# An antibody Fv against a MafI family immunity protein

The binder covers a surface in the C-terminal half of a MafI family immunity protein from Pantoea. This surface takes in an acidic helix end, a mixed polar and hydrophobic helix face, a short final helix and the tail of the chain.

Target: MDINDEIREFGEGLKDRLEPSLVDFALGYLGFSENVVAFETLCDHIADHDVVISKGEYTQVLKIVNDLGLEIDSRYTYINPEK

Starting Fv: VH: DVQLQESGPSLVKPSQTLSLTCSVTGDSITSDPWSWIRKFPGNRLEYMGFVRRKGKAYYNPSLKSRISITRDTSKNQYYLDLNSVTTEDTATYYCANVNKGYWGQGTLVTVSA VL: DIVLTQSPATLSVTPGNSVSLSCRASQSVEILLHWYQQKSHESPRLLIKYAKTLMSGIPSRFSGSGSGTDFTLSINSVETEDFGMYFCQQLFMKPFTFGGGTKLEIK

Here is the predicted structure of the unmutated complex.
């Protein structure tokens, strides 16, 4: 699965907890070859809208961070799952 | 160089509110999560919570809504309020940025009648 | 909460010898585990971030390994300045819990 498919799968899975138009806005960056911006925007939306994600979804986040060559930073440490 | 400095009372009576300030120099508190952590007698560390961008906060459920973490970005300070304290809240309190590895020197707060 | 179990509770070592400290998590934390040193009357000092990344200014005799649930901090050729408490912390799931610590002391 390529990285754009990983980002899209992650984003589509959030639509039950995050307004679909916010997800589609972020995923729109994939059409402009801006996969880092797309992913970062999804993570910002998760944090800004207090979305709770599962352990499995956070594992997806960590995989995408690695596959994009990003560092684990505060953007990805806001959205950790909760007990 | 980044420095974090806790300030506030060293003695608090049971049932009162413990209030601490963290003053941060050398970095801005606007975007990262900034944490409060305490160390009890006997070397047990407890993560209390953080405040992050837009002033949003996370609180450890173990504190049962007794906790509030707020900030003032114009002063580059953030704050801990812990309500209804008991002697079990006696601890050294640290402000910290755990992502960057910054810690204050800690302040011992004793809760005693 | 994710529980971190550190062992041994106390580790006595002669300077010059090497040691390994264990931190075990009650569930996977991936690589999101930090190691700290805390000496008497000092604040915690971050040694290793994210399981294996050595922080700037930390001597190369410190190293970290592991992922998932089983993590090790290694100190090759312990020096007298290394004695003190060592804690692990997980950053995978809130609250970001700490282990109970290992005391490293002179034998």
């Amino acid at each position: 699965m390529d990285i754009n498919d990983e980002i899209r799968e992650f984003g589509e899975g959030l639509k039950d907890r995050l307004e679909p138009s916010l997800v589609d806005f972020a995923l729109g960056y994939l059409g402009f070859s801006e996969n880092v911006v797309a992913f970062e925007t999804l993570c910002d939306h998760i944090a800004d809208h207090d979305v709770v994600i599962s352990k499995g979804e956070y594992t997806q986040v960590l995989k995408i961070v690695n596959d994009l060559g990003l560092e684990i930073d505060s953007r990805y440490t806001y959205i950790n799952p909760e007990k | 160089d980044v420095q974090l400095q806790e300030s506030g009372p060293s003695l608090v009576k049971p049932s009162q509110t413990l209030s601490l300030t963290c003053s941060v120099t050398g970095d801005s508190i606007t975007s990262d999560p900034w944490s409060w952590i305490r160390k009890f007698p006997g070397n047990r560390l407890e993560y209390m919570g953080f405040v992050r961008r837009k002033g949003k906060a996370y609180y450890n459920p173990s504190l049962k809504s007794r906790i509030s973490i707020t900030r003032d970005t114009s002063k580059n300070q953030y704050y801990l309020d812990l309500n209804s304290v008991t002697t079990e809240d006696t601890a050294t309190y640290y402000c910290a940025n755990v992502n960057k590895g910054y810690w204050g020197q800690g302040t011992l707060v004793t809760v005693s009648a | 909460d994710i529980v971190l179990t550190q062992s041994p509770a106390t580790l006595s070592v002669t300077p010059g010898n090497s040691v390994s400290l264990s931190c075990r998590a009650s569930q996977s934390v991936e690589i999101l585990l930090h190691w700290y040193q805390q000496k008497s009357h000092e604040s915690p000092r971050l040694l290793i971030k994210y399981a294996k990344t050595l922080m700037s200014g930390i001597p190369s005799r410190f190293s970290g390994s592991g992922s998932g649930t089983d993590f090790t901090l290694s100190i090759n050729s312990v020096e007298t300045e290394d004695f003190g408490m060592y804690f692990c912390q997980q950053l995978f799931m809130k609250p970001f819990t700490f282990g109970g610590g290992t005391k490293l002391e002179i034998k």

The structures and all effects on binding come from a prediction model and are plausible estimates, not measurements. Binder residues are marked HC (heavy chain) or LC (light chain), and unmarked residues belong to the target. Numbering is sequential along each chain. Each mutant is made from, and compared with, the best design so far, called the parent.

## 1. HC P33V, LC L32I and LC Y50W

HC P33 in CDR-H1 rests against Y78, LC L32 in CDR-L1 against Y58 and L62, and LC Y50 in CDR-L2 against I72. Together the mutations are predicted to boost binding, and the mutant becomes the parent.

HC V33 keeps Y78, while LC I32 retains only L62. LC W50 lies on I72 and adds a hydrogen bond to its backbone. An indole suits a hydrophobic residue with an exposed backbone, though no single mutation can be credited.

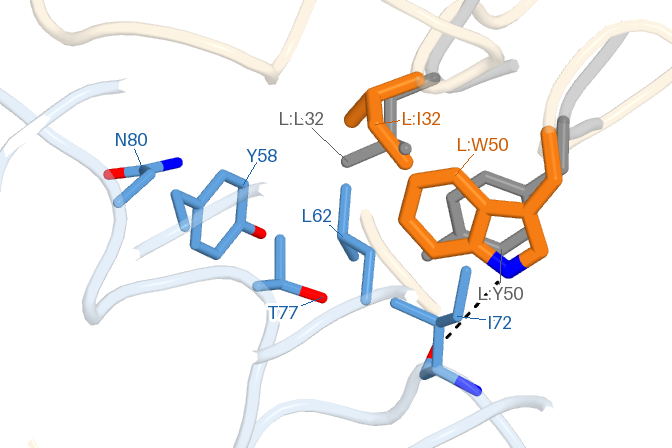
LC L32I and LC Y50W near Y58, L62 and I72, with old side chains gray, new ones orange and target residues blue. Each close-up shows one of several predicted models, with close polar atoms joined by dashes; the discussion ignores those that don't recur across predictions.

## 2. HC F50Y, HC K54D and LC I32P

In CDR-H2, HC F50 contacts Y78 and HC K54 forms a salt bridge with D48, while LC I32 touches L62. Predicted binding is greatly diminished, so the parent stays.

HC Y50 adds a hydrogen bond to the Y78 backbone, and LC P32 still reaches L62. HC D54, however, puts a negative charge beside D48. Trading attraction for repulsion is a likely cause, although proline may also strain CDR-L1.

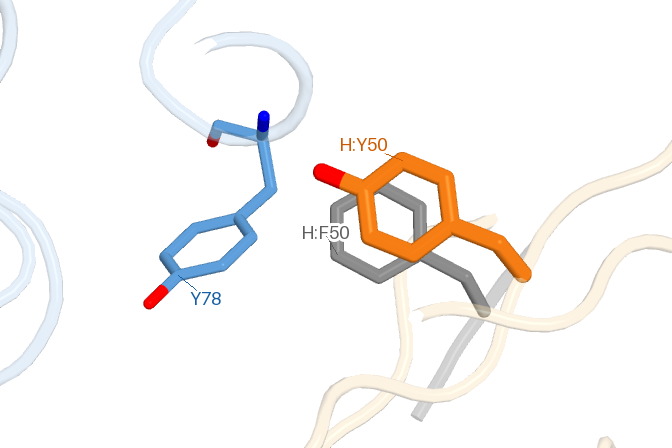
HC F50Y beside Y78.

## 3. HC D32N, LC M93L and LC K94V

HC D32 in CDR-H1 hydrogen-bonds to S74. In CDR-L3, LC M93 touches K55, P81 and E82, while LC K94 bonds to Y78 and along the tail from N80 to K83, including a salt bridge with E82. The set is predicted to diminish binding severely and is dropped.

The model cannot place this mutant reliably, leaving its contacts unknown. Valine lacks lysine's reach and charge, but any of the mutations could contribute.

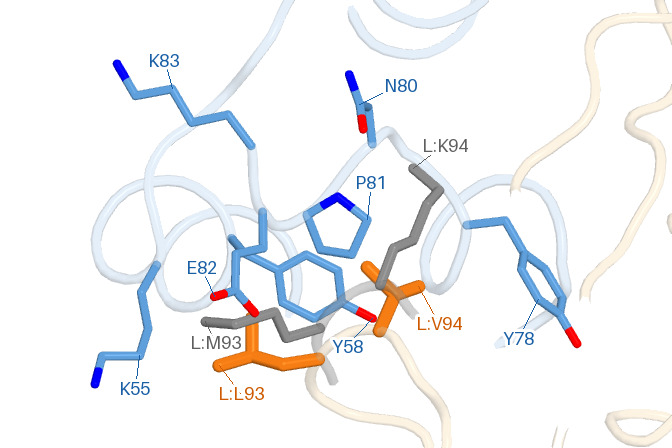
LC K94V and LC M93L with K55, Y78 and the tail from N80 to K83.

## 4. HC N99D

HC N99 in CDR-H3 hydrogen-bonds to T77 and the I72 backbone, and lies against D73 and T77. Aspartate here is predicted to diminish binding, and asparagine is retained.

HC D99 keeps T77 and touches Y78, but loses I72 and D73. Despite its similar shape, aspartate cannot donate a hydrogen bond to a backbone carbonyl, and its charge may be unwelcome near D73.

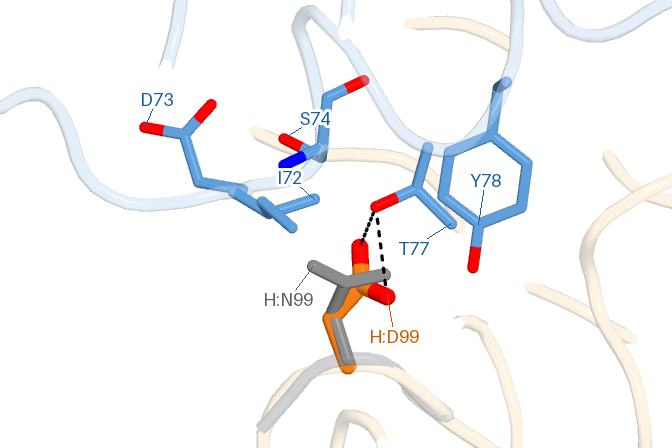
HC N99D with I72, D73, T77 and Y78.

## 5. HC N99Q, LC W50Y and LC M93E

HC N99 bridges I72 and T77, LC W50 contacts I72 and bonds to its backbone, and LC M93 touches K55, P81 and E82. The model predicts diminished binding for this combination, leaving the parent in place.

HC Q99 preserves the hydrogen bonds but no longer packs against T77. LC Y50 bonds to T77 instead of I72, and LC E93 gains a salt bridge with K55, though it also adjoins acidic E82. These contacts offer no clear explanation.

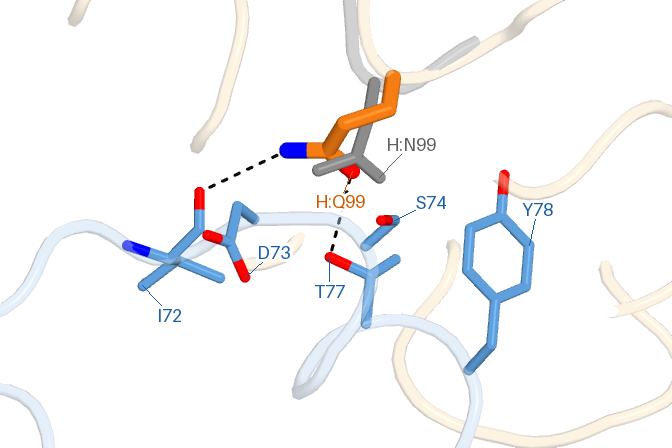
HC N99Q with I72, D73 and T77.

## 6. HC S35L, LC L91P and LC F96Q

HC S35 in CDR-H1 only grazes Y78. In CDR-L3, LC L91 touches T77 and bonds to N80 through its backbone, while LC F96 lies against Y78 and N80. These mutations are predicted to diminish binding sharply and are discarded.

No dependable arrangement of the complex emerges. Proline could reshape the loop, glutamine removes an aromatic surface, and leucine may crowd Y78, but the effects cannot be separated.

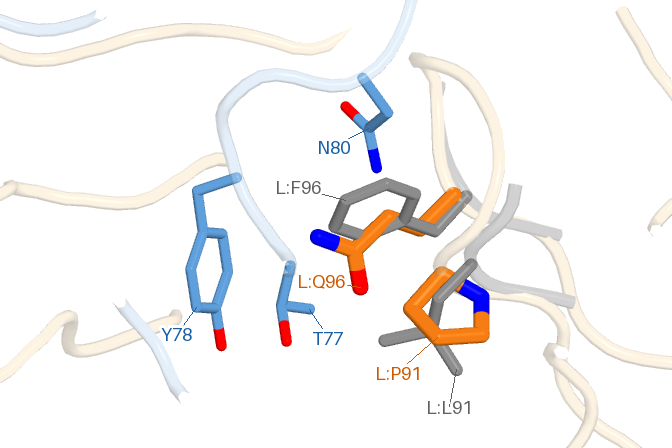
LC L91P and LC F96Q near T77, Y78 and N80, with the mutant laid onto the parent's pose.

## 7. LC F96Y

The ring of LC F96 contacts Y78 and N80. Adding a hydroxyl is predicted to boost binding, making this mutant the parent.

LC Y96 keeps that packing and hydrogen-bonds to N80, while HC N99 gains contact and a hydrogen bond with Y78. The benefit plausibly comes from satisfying nearby polar groups without giving up hydrophobic cover.

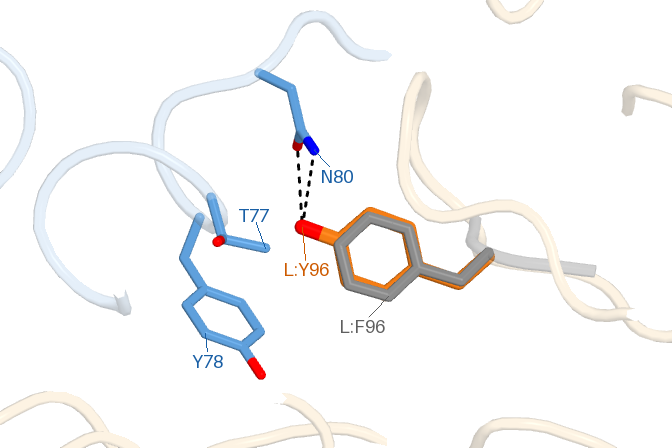
LC F96Y with T77, Y78 and N80.

## 8. HC D32S

HC D32 hydrogen-bonds to S74. With serine in its place, predicted binding is strongly diminished, and the parent is kept.

HC S32 makes no stable contact with the target, and HC K56 loses its bond to the D48 backbone. The longer, charged aspartate probably secures S74 and helps position the neighboring heavy-chain loop.

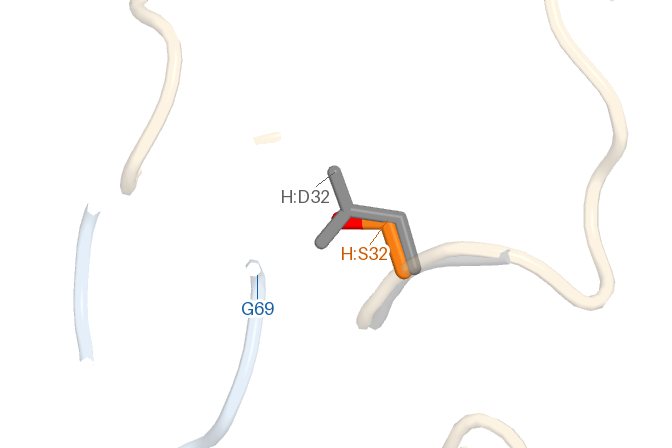
HC D32S with G69, the parent laid onto the mutant's pose.

## 9. HC R53F and LC K94Y

HC R53 in CDR-H2 bonds to S74 and lies against R75 despite their like charges. LC K94 bonds to Y78, N80, P81 and K83 and touches E82. The pair is predicted to diminish binding heavily and is not adopted.

HC F53 merely brushes A47 and S74, and LC Y94 retains only packing against P81. The rings apparently cannot replace the lost hydrogen bonds, even with the repulsion from R75 removed.

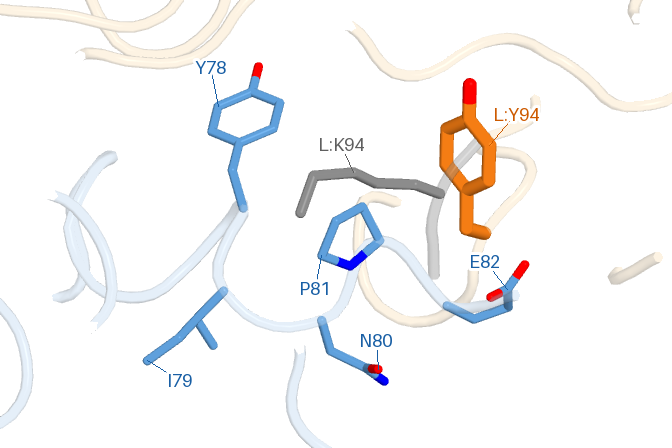
LC K94Y with Y78 and the tail from N80 to E82.

## 10. LC K94P

LC K94 holds the tail through both its side chain and its backbone. A large fall in predicted binding follows from proline, so lysine stays.

The model finds no trustworthy binding position. Proline removes both the side-chain amine and the backbone NH, which likely breaks the pairing with the tail. This lone mutation shows how sensitive the position is.

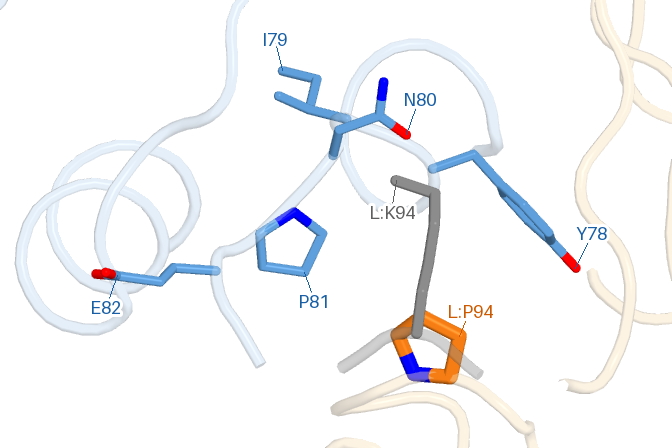
LC K94P with Y78, N80, P81 and E82.

## 11. HC R52K and LC Y96M

HC R52 in CDR-H2 touches A47 and bonds to the Y78 backbone. LC Y96 contacts Y78 and N80 and bonds to the latter. The model predicts a boost in binding, and both mutations pass into the new parent.

HC K52 bonds to the A47 backbone and forms a salt bridge with D50, a good match for the acidic patch. LC M96 keeps only Y78, while LC K94 regains packing against N80. The tyrosine's hydrogen bond thus seems dispensable here, although neither mutation is tested alone.

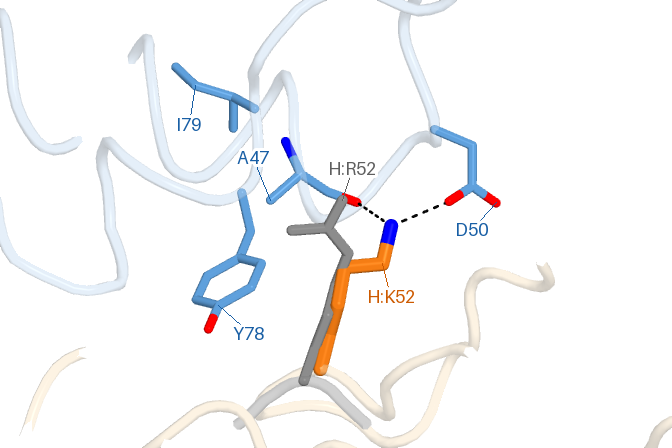
HC R52K with A47, D50 and Y78.

## 12. HC S35K and LC I32V

HC S35 sits at the fringe of Y78, and LC I32 contacts L62. This mutant is predicted to diminish binding greatly and is set aside.

LC V32 keeps L62. HC K35 now presses against Y78, while HC N99 loses its bond to Y78 and its packing with T77. A long, charged side chain may disturb this close-fitting site, though valine could share the cost.

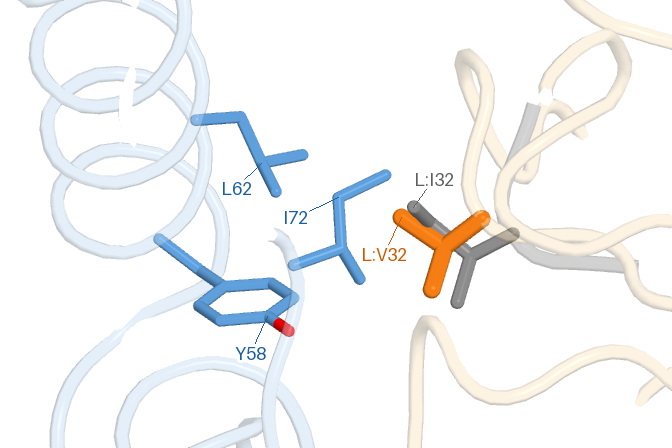
LC I32V with Y58, L62 and I72.

## 13. HC V33P, LC I32L and LC K94M

HC V33 touches S74 and Y78, LC I32 touches L62, and LC K94 bonds along the tail. Predicted binding drops steeply, and the parent is unchanged.

The restored HC P33 keeps the valine's contacts, and LC L32 adds Y58 and I72. LC M94, however, only skims N80 and K83, and LC D1 loses its salt bridge with K83. Methionine has lysine's length without its amine, so a loosened tail is the likeliest explanation.

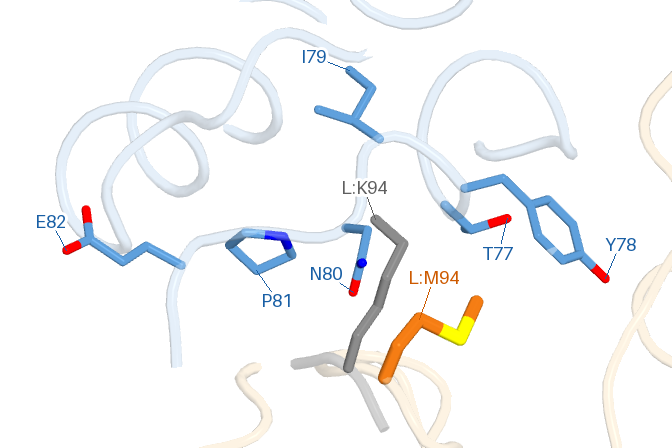
LC K94M with Y78, N80, P81 and E82.

## 14. LC I32V, LC L91V and LC F92Y

LC I32 contacts L62, and LC L91 touches T77 and bonds to N80. LC F92 in CDR-L3 spans K55, Y58 and L62. The changes are predicted to diminish binding and are not carried forward.

Both valines retain their predecessors' contacts, but LC Y92 loses L62 and HC N99 loses its bond to Y78. Smaller aliphatic groups and a more polar ring may cover the hydrophobic helix face less well.

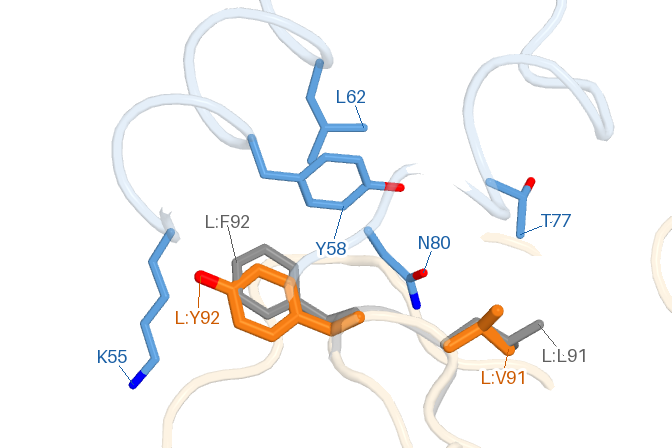
LC F92Y and LC L91V with K55, Y58, L62, T77 and N80.

## 15. HC V33D, LC W50Y and LC M96Y

HC V33 lies against S74 and Y78, LC W50 against I72, and LC M96 against Y78. Binding is predicted to be much diminished, so the parent stands.

LC Y50 bonds to T77 and the backbones of D73 and S74, and LC Y96 trades Y78 for a bond to N80. Yet HC D33 loses S74, as do HC D32 and HC R53, and HC K52 releases A47. Placing a charge against Y78 may unsettle the heavy chain more than the new bonds can offset.

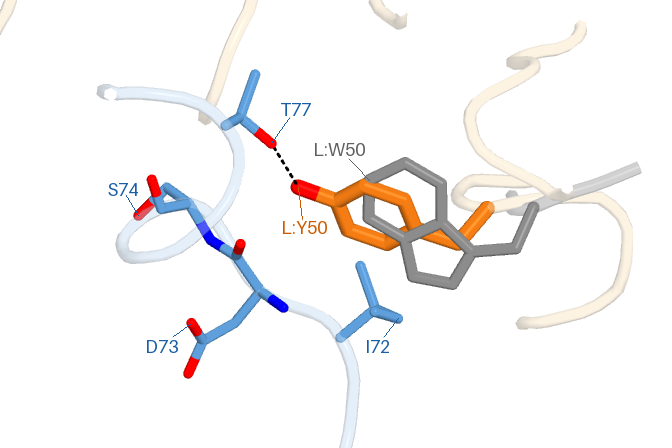
LC W50Y with I72, D73, S74 and T77.

## 16. HC N99K

HC N99 now bonds to T77 and Y78 and packs against T77. Lysine is predicted to diminish binding drastically and is rejected.

HC K99 touches only D73, without a salt bridge, while HC V33 and HC R53 lose S74. With aspartate and glutamine also appearing in poorer mutants, the site seems to prefer a short, neutral amide.

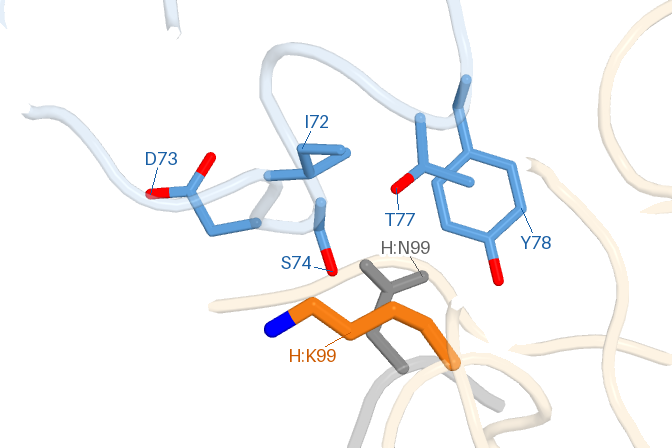
HC N99K with D73, S74, T77 and Y78.

## The final design and the target's preferences

Mutant 11 is the best design, carrying HC P33V, HC R52K, LC L32I, LC Y50W and LC F96M. Its interface is modelled with confidence, and its predicted binding far exceeds that of the starting Fv.

Final Fv: VH: DVQLQESGPSLVKPSQTLSLTCSVTGDSITSDVWSWIRKFPGNRLEYMGFVKRKGKAYYNPSLKSRISITRDTSKNQYYLDLNSVTTEDTATYYCANVNKGYWGQGTLVTVSA VL: DIVLTQSPATLSVTPGNSVSLSCRASQSVEIILHWYQQKSHESPRLLIKWAKTLMSGIPSRFSGSGSGTDFTLSINSVETEDFGMYFCQQLFMKPMTFGGGTKLEIK

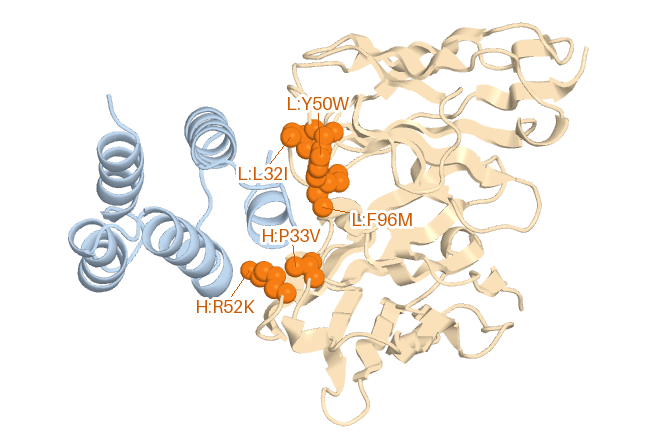
The final complex, with the target pale blue, the binder pale orange and side chains that differ from the start as orange spheres.

The predictions favor polar anchors around a hydrophobic center. Single mutations give the firmest support for HC D32 at S74, HC N99 at T77 and Y78, and LC K94 along the tail, where every mutant carrying a replacement fares much worse.

The remaining preferences rest mostly on combined mutations and modelled contacts. The acidic patch at D48 and D50 suits lysines at HC 52, 54 and 56. Y78 suits uncharged packing from HC V33, HC F50 and methionine or tyrosine at LC 96, with a small residue at HC 35. L62 and I72 suit the hydrophobic LC I32, LC F92 and LC W50.

The predictions argue against acids facing D48, charges crowding Y78, new prolines in CDR-L3, and extra contacts gained at the expense of the polar anchors.